Refining a nanobody against dynein light chain roadblock-type 2

The starting design is a nanobody that sits against dynein light chain roadblock-type 2 from Cyprinodon, touching it with all three binding loops, CDR1 to CDR3.

Target sequence: MDGVEETLKRIESNASVAGTIVLNSEGVPIRSSFDSGTSSRYGREVSEITALARSAVRDLDPQNDLQLLCIRFNKREIIIGAENNCLLIVFKNLPE

Starting nanobody: EVQLVESGGGLVQAGGSLRLSCVASGITVSSGVIAWYRQPPGNERDWVATINITFIKYADSVKGRFTVSRDNAKNTLYLQMNSLEPEDTATYYCWDFVNDIWGQGTLVTVSS

A model of the two together, with the target as the first chain:
């Protein structure tokens, strides 16, 4: 948890970061910049996509695991990383 | 639906103070992800500050002079601007990240 908090401080100092969500190993939001309804919805959607990506990586190389997933669309970006049995989700919005 | 309405802009002399309001409907300010931006005359919008449940952060150019706060009873976000400089002259907007909604803006003019 201490390492996650320091990582979050660095990430959140970036002007384009609108907020973050941390999911525990069960996919439950344990820290979030968003209201509980939004956190649950985003967390569920991200968990489902991450599970599929992790399965694909394991099929390609069973000795590896997913480290980072980036979803970029229009003026938004979602970055998903695995840290200490948690998922760290970063929501970015660029001015352009 | 979600709406944001800014107010409190006006003419103020350098060194003065001004407080802007952003009244929200359709979202709850206490748990929203809301930012202040400003657009100087003839320039692009610049980020000023962001507030959400876990942090408040400010652009370096306003840090120490501007403060964001909430009045949850009125569902309103405030931007307290102190030690104003002519370079702070701009139209100020609030913006909701989740729904991508902007307010109409409120003009702040800082004279020397």
């Amino acid at each position: 948890m201490d390492g996650v908090e320091e990582t979050l401080k660095r990430i959140e100092s970036n002007a384009s970061v609108a907020g973050t969500i941390v999911l525990n190993s069960e996919g439950v939001p344990i820290r979030s910049s968003f209201d509980s309804g939004t956190s649950s919805r985003y967390g569920r959607e991200v968990s489902e996509i991450t599970a599929l990506a992790r399965s694909a990586v394991r099929d390609l190389d069973p000795q590896n695991d997913l480290q980072l997933l980036c979803i970029r669309f229009n003026k938004r970006e979602i970055i998903i990383g695995a840290e200490n049995n948690c998922l760290l989700i970063v929501f970015k919005n660029l001015p352009e | 639906e979600v709406q944001l309405v800014e107010s409190g802009g006006g003419l103020v002399q350098a060194g003065g103070s001004l407080r802007l309001s952003c009244v929200a409907s359709g979202i709850t300010v206490s748990s929203g992800v809301i930012a202040w931006y400003r657009q100087p005359p003839g320039n692009e919008r610049d980020w000023v500050a962001t507030i959400n449940i876990t942090f408040i952060k400010y652009a370096d150019s306003v840090k120490g002079r501007f403060t964001v706060s909430r009045d949850n009873a009125k569902n309103t976000l405030y931007l307290q601007m102190n030690s104003l400089e002519p370079e702070d002259t701009a139209t100020y907007y609030c913006w909701d990240f989740v729904n991508d909604i902007w307010g109409q803006g409120t003009l702040v003019t800082v004279s020397s």

Residues are numbered sequentially along each chain, not by an antibody scheme. CDR2 lies along target Ser33 and reaches the stretch from Glu12 to Gly19, making hydrogen bonds to the target's backbone. CDR1 and CDR3 meet around target Ala18 and Phe34, and CDR3 extends to the strands carrying target Arg76, Phe91 and Asn93. Every structure and binding change described here is a computational prediction, not an observation.

Round 1 puts glycine in place of Ser31 and leucine in place of Phe97 in the nanobody. Ser31 rests against target Asp35, while Phe97 lies among target Ala18, Phe34, Arg76 and Phe91. Predicted affinity falls sharply, and the starting design remains the current lead. No reliable bound arrangement emerges. Losing the aromatic ring is a plausible cause, but the two effects cannot be separated.

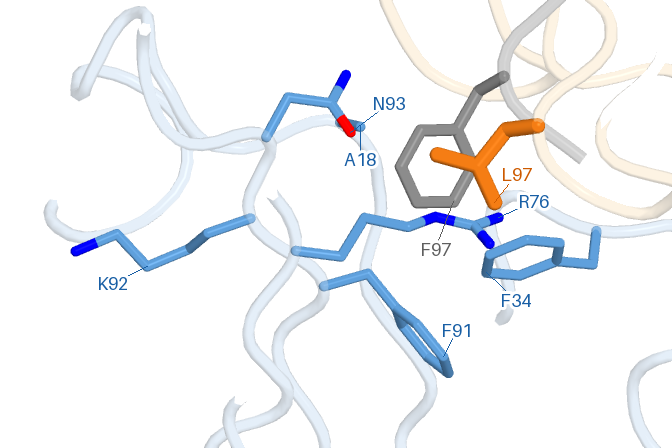
Leucine (orange) in place of Phe97 (gray), with target residues including Ala18, Phe34, Arg76 and Phe91 in blue. These views use one predicted model apiece and draw its polar contacts as dashes; some don't hold up in repeat predictions, and the text doesn't count them.

Round 2 tries tryptophan in place of Phe97, which occupies that same patch and hydrogen-bonds through its backbone to target Arg76. The modelled interaction gets stronger, and this becomes the current lead. Trp97 keeps the old contacts, reaches target Tyr42 and adds a hydrogen bond to target Asn93. Its larger ring probably fills the site better while supplying an NH donor that phenylalanine lacks.

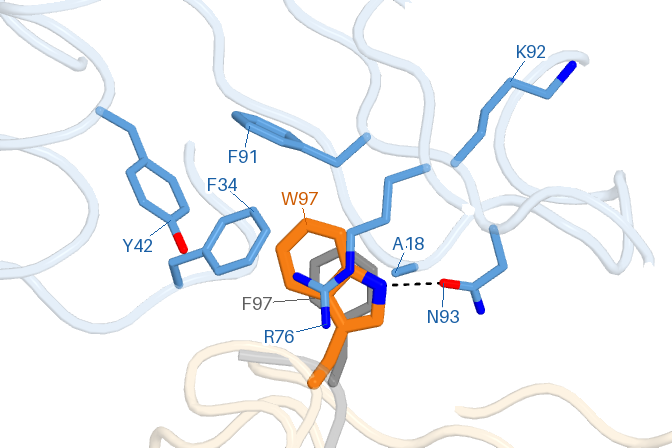
Tryptophan in place of Phe97, with target Phe34, Tyr42, Arg76, Phe91 and Asn93.

Round 3 puts tyrosine in place of Val33, a CDR1 residue touching target Ala18 and Phe34. The variant is expected to be a much weaker binder and is dropped. It cannot be placed on the target with confidence, perhaps because a space suited to valine cannot hold a phenol ring.

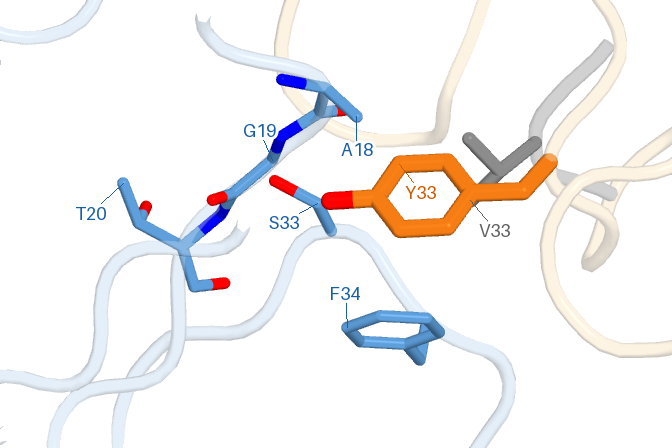
Tyrosine in place of Val33, near target Ala18, Ser33 and Phe34.

Round 4 brings arginine in place of Thr54, which contacts target Arg31 and hydrogen-bonds to target Ser33. Predicted affinity falls, so threonine stays. Arg54 forms a salt bridge with target Glu12, but loses the hydrogen bond and sits close to the positive Arg31. Elsewhere, nanobody Ser31 leaves target Asp35, and nanobody Trp95 shifts from target Asn93 to Arg76. Repulsion and rearrangement may outweigh the new charge pair.

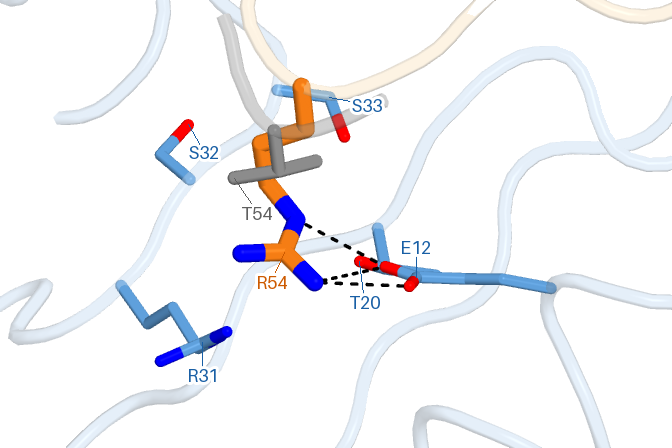
Arginine in place of Thr54, with target Glu12, Arg31 and Ser33.

Round 5 tests phenylalanine in place of Val33, beside target Ala18 and Phe34. The modelled interaction gets far weaker, leaving the current lead unchanged. As with tyrosine, there is no dependable complex to inspect. Since phenylalanine has no hydroxyl, the bulk of the ring is the likelier problem in both cases.

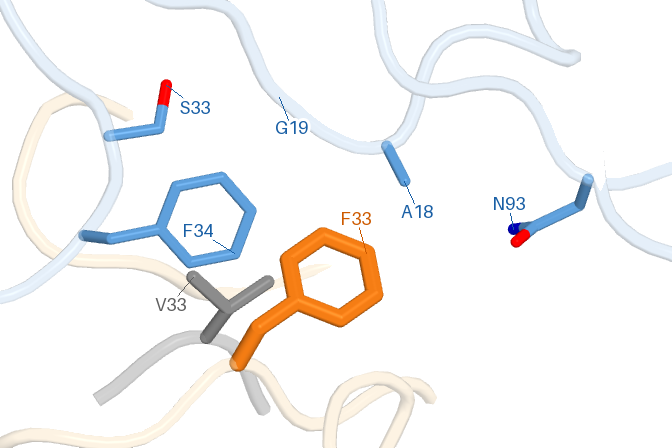
Phenylalanine in place of Val33, near target Ala18, Phe34 and Asn93.

In round 6, leucine goes in place of Phe55, which lies against target Glu12 and Gly19. Predicted affinity falls steeply, and the substitution is discarded. The nanobody's placement becomes uncertain. A flat ring can lie closely over the exposed backbone of a glycine, and branched leucine, although also hydrophobic, may be unable to copy that fit.

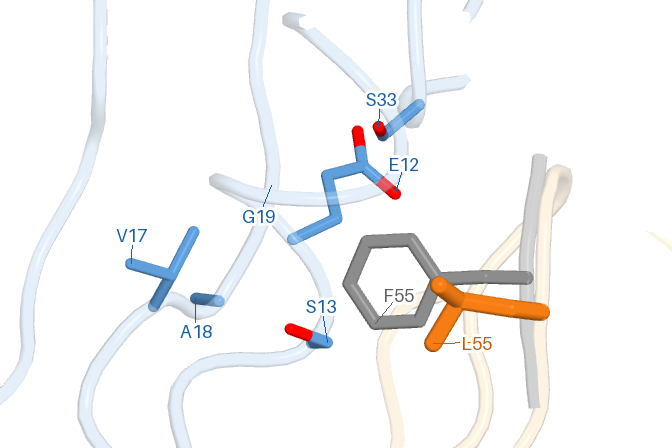
Leucine in place of Phe55, with target Glu12, Val17, Ala18 and Gly19.

Round 7 puts histidine in place of Thr54, the neighbour of target Arg31 and Ser33. This design is expected to be a far weaker binder and is set aside. His54 still touches Arg31 and hydrogen-bonds to Ser33, though its packing moves from Ser33 to target Ser32, and nanobody Ser31 loses target Asp35. The ring may nudge the loops out of position, but these modest changes do not fully explain so large a drop.

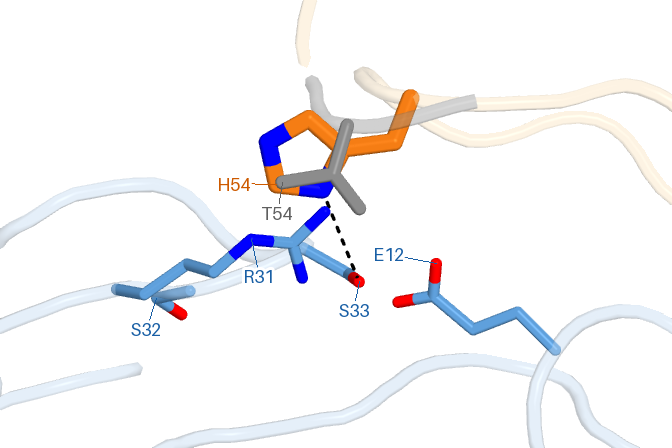
Histidine in place of Thr54, beside target Arg31, Ser32 and Ser33.

Round 8 combines tyrosine in place of Thr54 with leucine in place of Phe55. The threonine touches target Arg31 and Ser33, and the phenylalanine touches target Glu12 and Gly19. The modelled interaction gets much weaker, and neither is kept. No trustworthy arrangement is found. Leu55 was similarly damaging alone, so this says little about tyrosine itself.

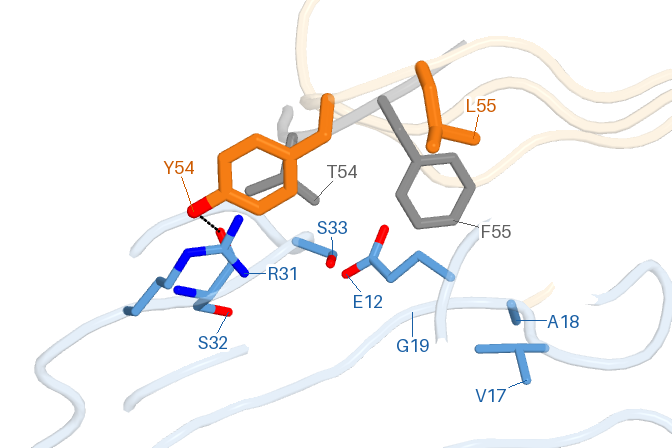
Tyrosine in place of Thr54 and leucine in place of Phe55, with target Glu12, Gly19, Arg31 and Ser33.

Round 9 tries threonine in place of Val33, against target Ala18 and Phe34. Predicted affinity rises, and Thr33 joins Trp97 in the current lead. It keeps the Phe34 contact and gives up Ala18, while nanobody Thr54 gains a hydrogen bond to target Glu12. Threonine has nearly valine's shape, with a hydroxyl replacing a methyl, so it may let CDR2 settle differently without crowding the site.

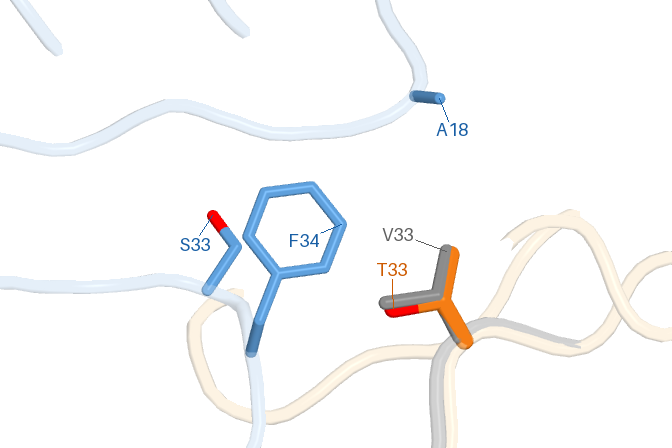
Threonine in place of Val33, with target Ala18, Ser33 and Phe34.

Round 10 puts serine in place of Asp100, a CDR3 residue that only grazes target Arg76. Predicted affinity falls a long way, so aspartate is retained. Ser100 hydrogen-bonds to Arg76, but nanobody Ser31 loses target Asp35 and nanobody Thr54 loses its bond to target Glu12. The negative charge probably helps near arginine even without close contact, because electrostatic attraction acts over a distance.

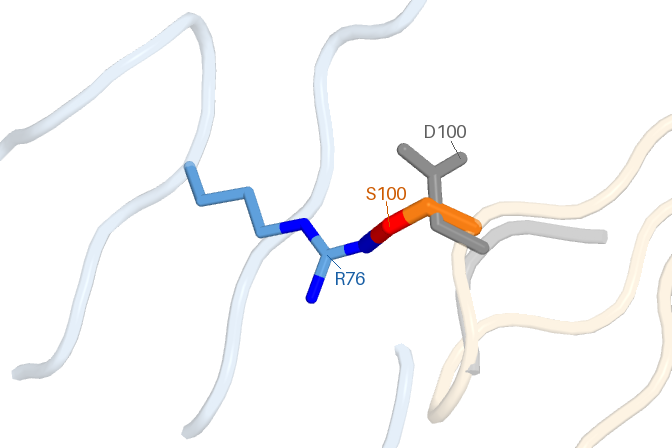
Serine in place of Asp100, beside target Arg76.

Round 11 pairs alanine in place of Gly32 with leucine in place of Ile53. Gly32 has no consistent target contact, whereas Ile53 touches target Ser33 and Phe34 and shares a backbone hydrogen bond with Ser33. The result is expected to be a stronger binder, and both substitutions enter the current lead. Contacts at both positions are unchanged and do not explain the gain. Alanine might stiffen CDR1, or leucine might fit more comfortably, but neither is tested alone.

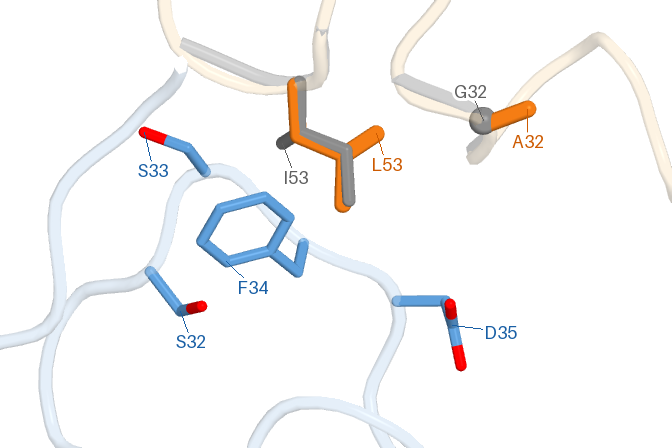
Alanine in place of Gly32 and leucine in place of Ile53, near target Ser33, Phe34 and Asp35.

Round 12 introduces threonine in place of Leu53, which rests on target Ser33 and Phe34. The modelled interaction gets far weaker, and leucine stays. Thr53 adds a hydrogen bond to the Ser33 backbone but loses Phe34. Nanobody Asp100 gains a salt bridge to target Arg76 and nanobody Trp97 picks up target Tyr42, while nanobody Ser31 parts from target Asp35 and nanobody Thr54 from target Glu12 and Arg31. The new contacts apparently cannot repay the lost packing.

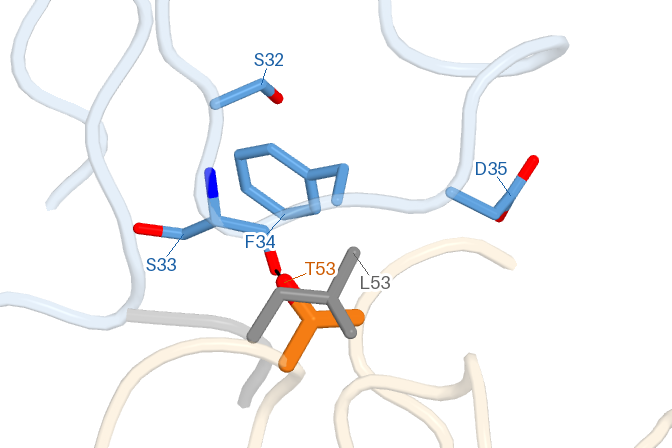
Threonine in place of Leu53, with target Ser32, Ser33, Phe34 and Asp35.

Round 13 puts phenylalanine in place of Trp97 and proline in place of Val98. Trp97 covers the patch around target Phe91 and bonds to target Asn93, while Val98 touches target Phe34 and Thr38. Predicted affinity falls, and the pair is dropped. Phe97 keeps the packing but lacks the Asn93 bond, and Pro98 retains only Thr38. Round 2 suggests that removing tryptophan contributes, though proline's share is unknown.

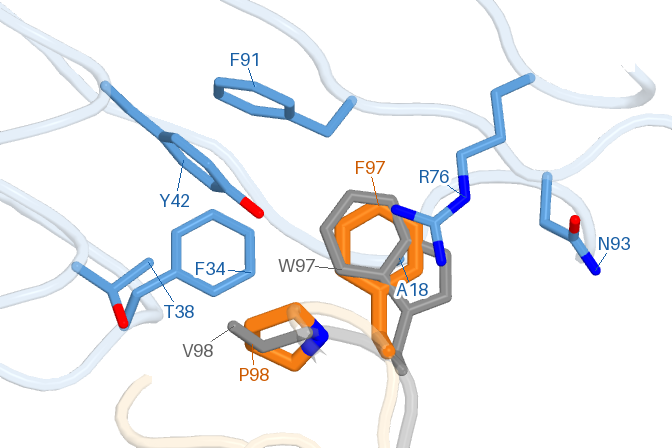
Phenylalanine in place of Trp97 and proline in place of Val98, with target Phe34, Thr38, Phe91 and Asn93.

Round 14 tests glycine in place of Ser31 with arginine in place of Lys57. Ser31 touches target Asp35. Lys57 rests on target Ala15 and hydrogen-bonds to the backbone of target Glu12, Asn14 and Val17. The variant is expected to be a weaker binder and is not carried forward. Gly31 hardly reaches the target, and Arg57 touches target Ser13 while keeping only the Glu12 bond. Lysine's compact charged tip may suit this cluster of carbonyls better, although the glycine could also be responsible.

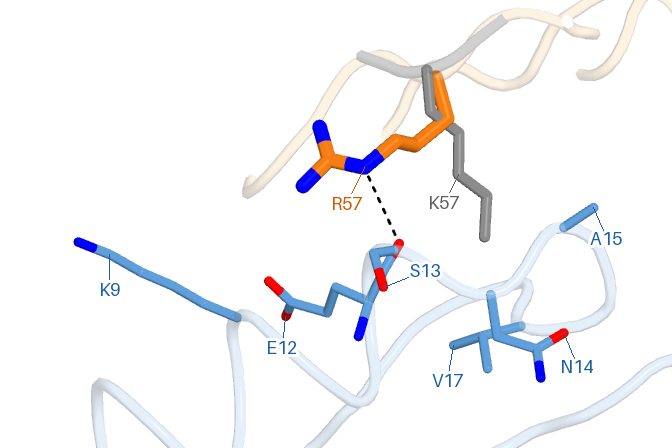
Arginine in place of Lys57, with target Glu12, Ser13, Asn14 and Val17.

In round 15, glutamate goes in place of Leu53, next to target Ser33 and Phe34. Predicted affinity falls heavily, and the current lead stands. No convincing complex is obtained. Pressing a carboxylate against Phe34 would strip away its water with little in return, and together with the threonine result this suggests that the position needs a hydrophobic side chain.

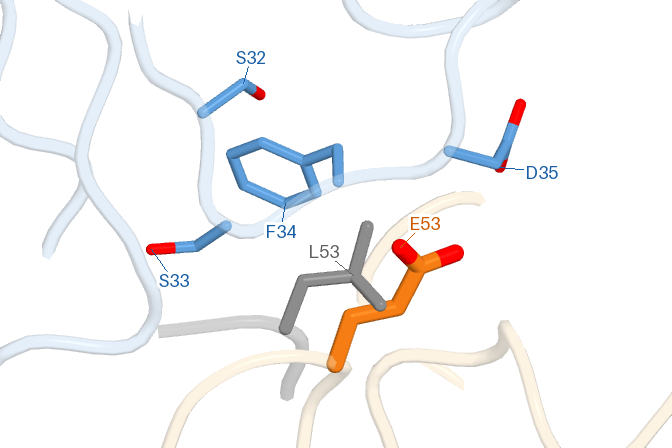
Glutamate in place of Leu53, near target Ser33, Phe34 and Asp35.

Round 16 puts asparagine in place of Phe55, the ring lying on target Glu12 and Gly19. The modelled interaction gets much weaker, so phenylalanine remains. Asn55 hydrogen-bonds to the Glu12 backbone, and nanobody Asn52 also gains a bond to Glu12. However, the ring's packing disappears, and nanobody Thr54 loses its Glu12 bond and its packing against target Arg31 and Ser33. As with leucine, the likely cost is the missing flat surface.

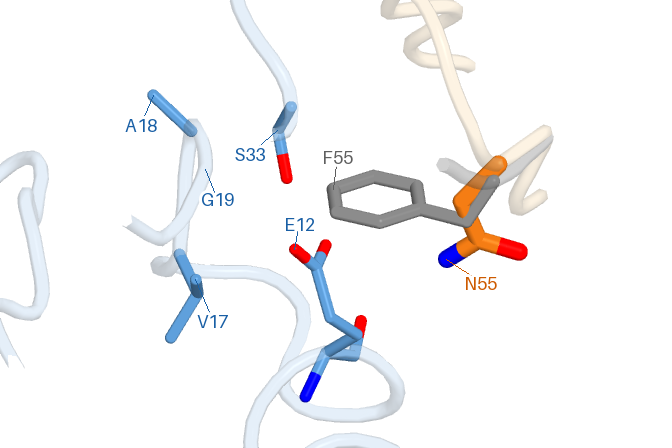
Asparagine in place of Phe55, with target Glu12, Ala18, Gly19 and Ser33.

The best design overall is the one from round 11, carrying Ala32, Thr33, Leu53 and Trp97. It is expected to be a much stronger binder than the starting nanobody, and its interface is modelled with confidence.

Final nanobody: EVQLVESGGGLVQAGGSLRLSCVASGITVSSATIAWYRQPPGNERDWVATINLTFIKYADSVKGRFTVSRDNAKNTLYLQMNSLEPEDTATYYCWDWVNDIWGQGTLVTVSS

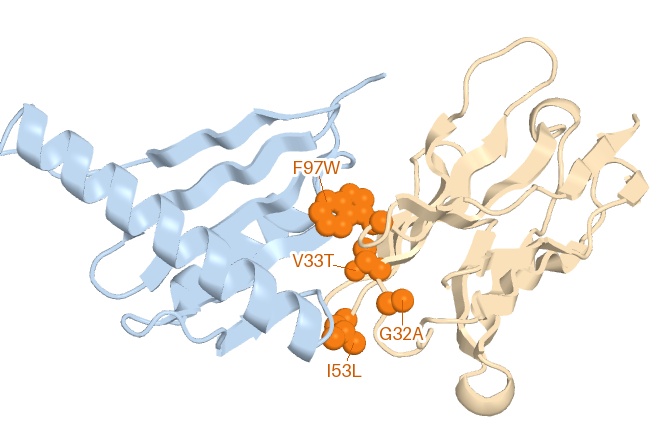
The final complex, with the target in pale blue, the nanobody in pale orange and side chains that differ from the start as orange spheres.

Against this target, the predictions favor a binder that surrounds target Phe34 and bonds to the nearby exposed backbone. In CDR3, they favor tryptophan at 97, combining broad packing with a hydrogen bond to target Asn93, and a negative charge at 100 near target Arg76. In CDR2, they favor a hydrophobic side chain at 53, compact threonine at 54 and an aromatic ring at 55. In CDR1, they favor a small residue at 33, with threonine ahead of valine. The best design also has Ser31, Ala32, Lys57 and Val98, though the evidence for each comes only from paired substitutions.

The predictions argue against aromatic rings at binder position 33, polar or charged side chains at 53, bulky or positive ones at 54, and removing the ring at 55. They also suggest that a new hydrogen bond or salt bridge is a poor trade here when it costs existing packing.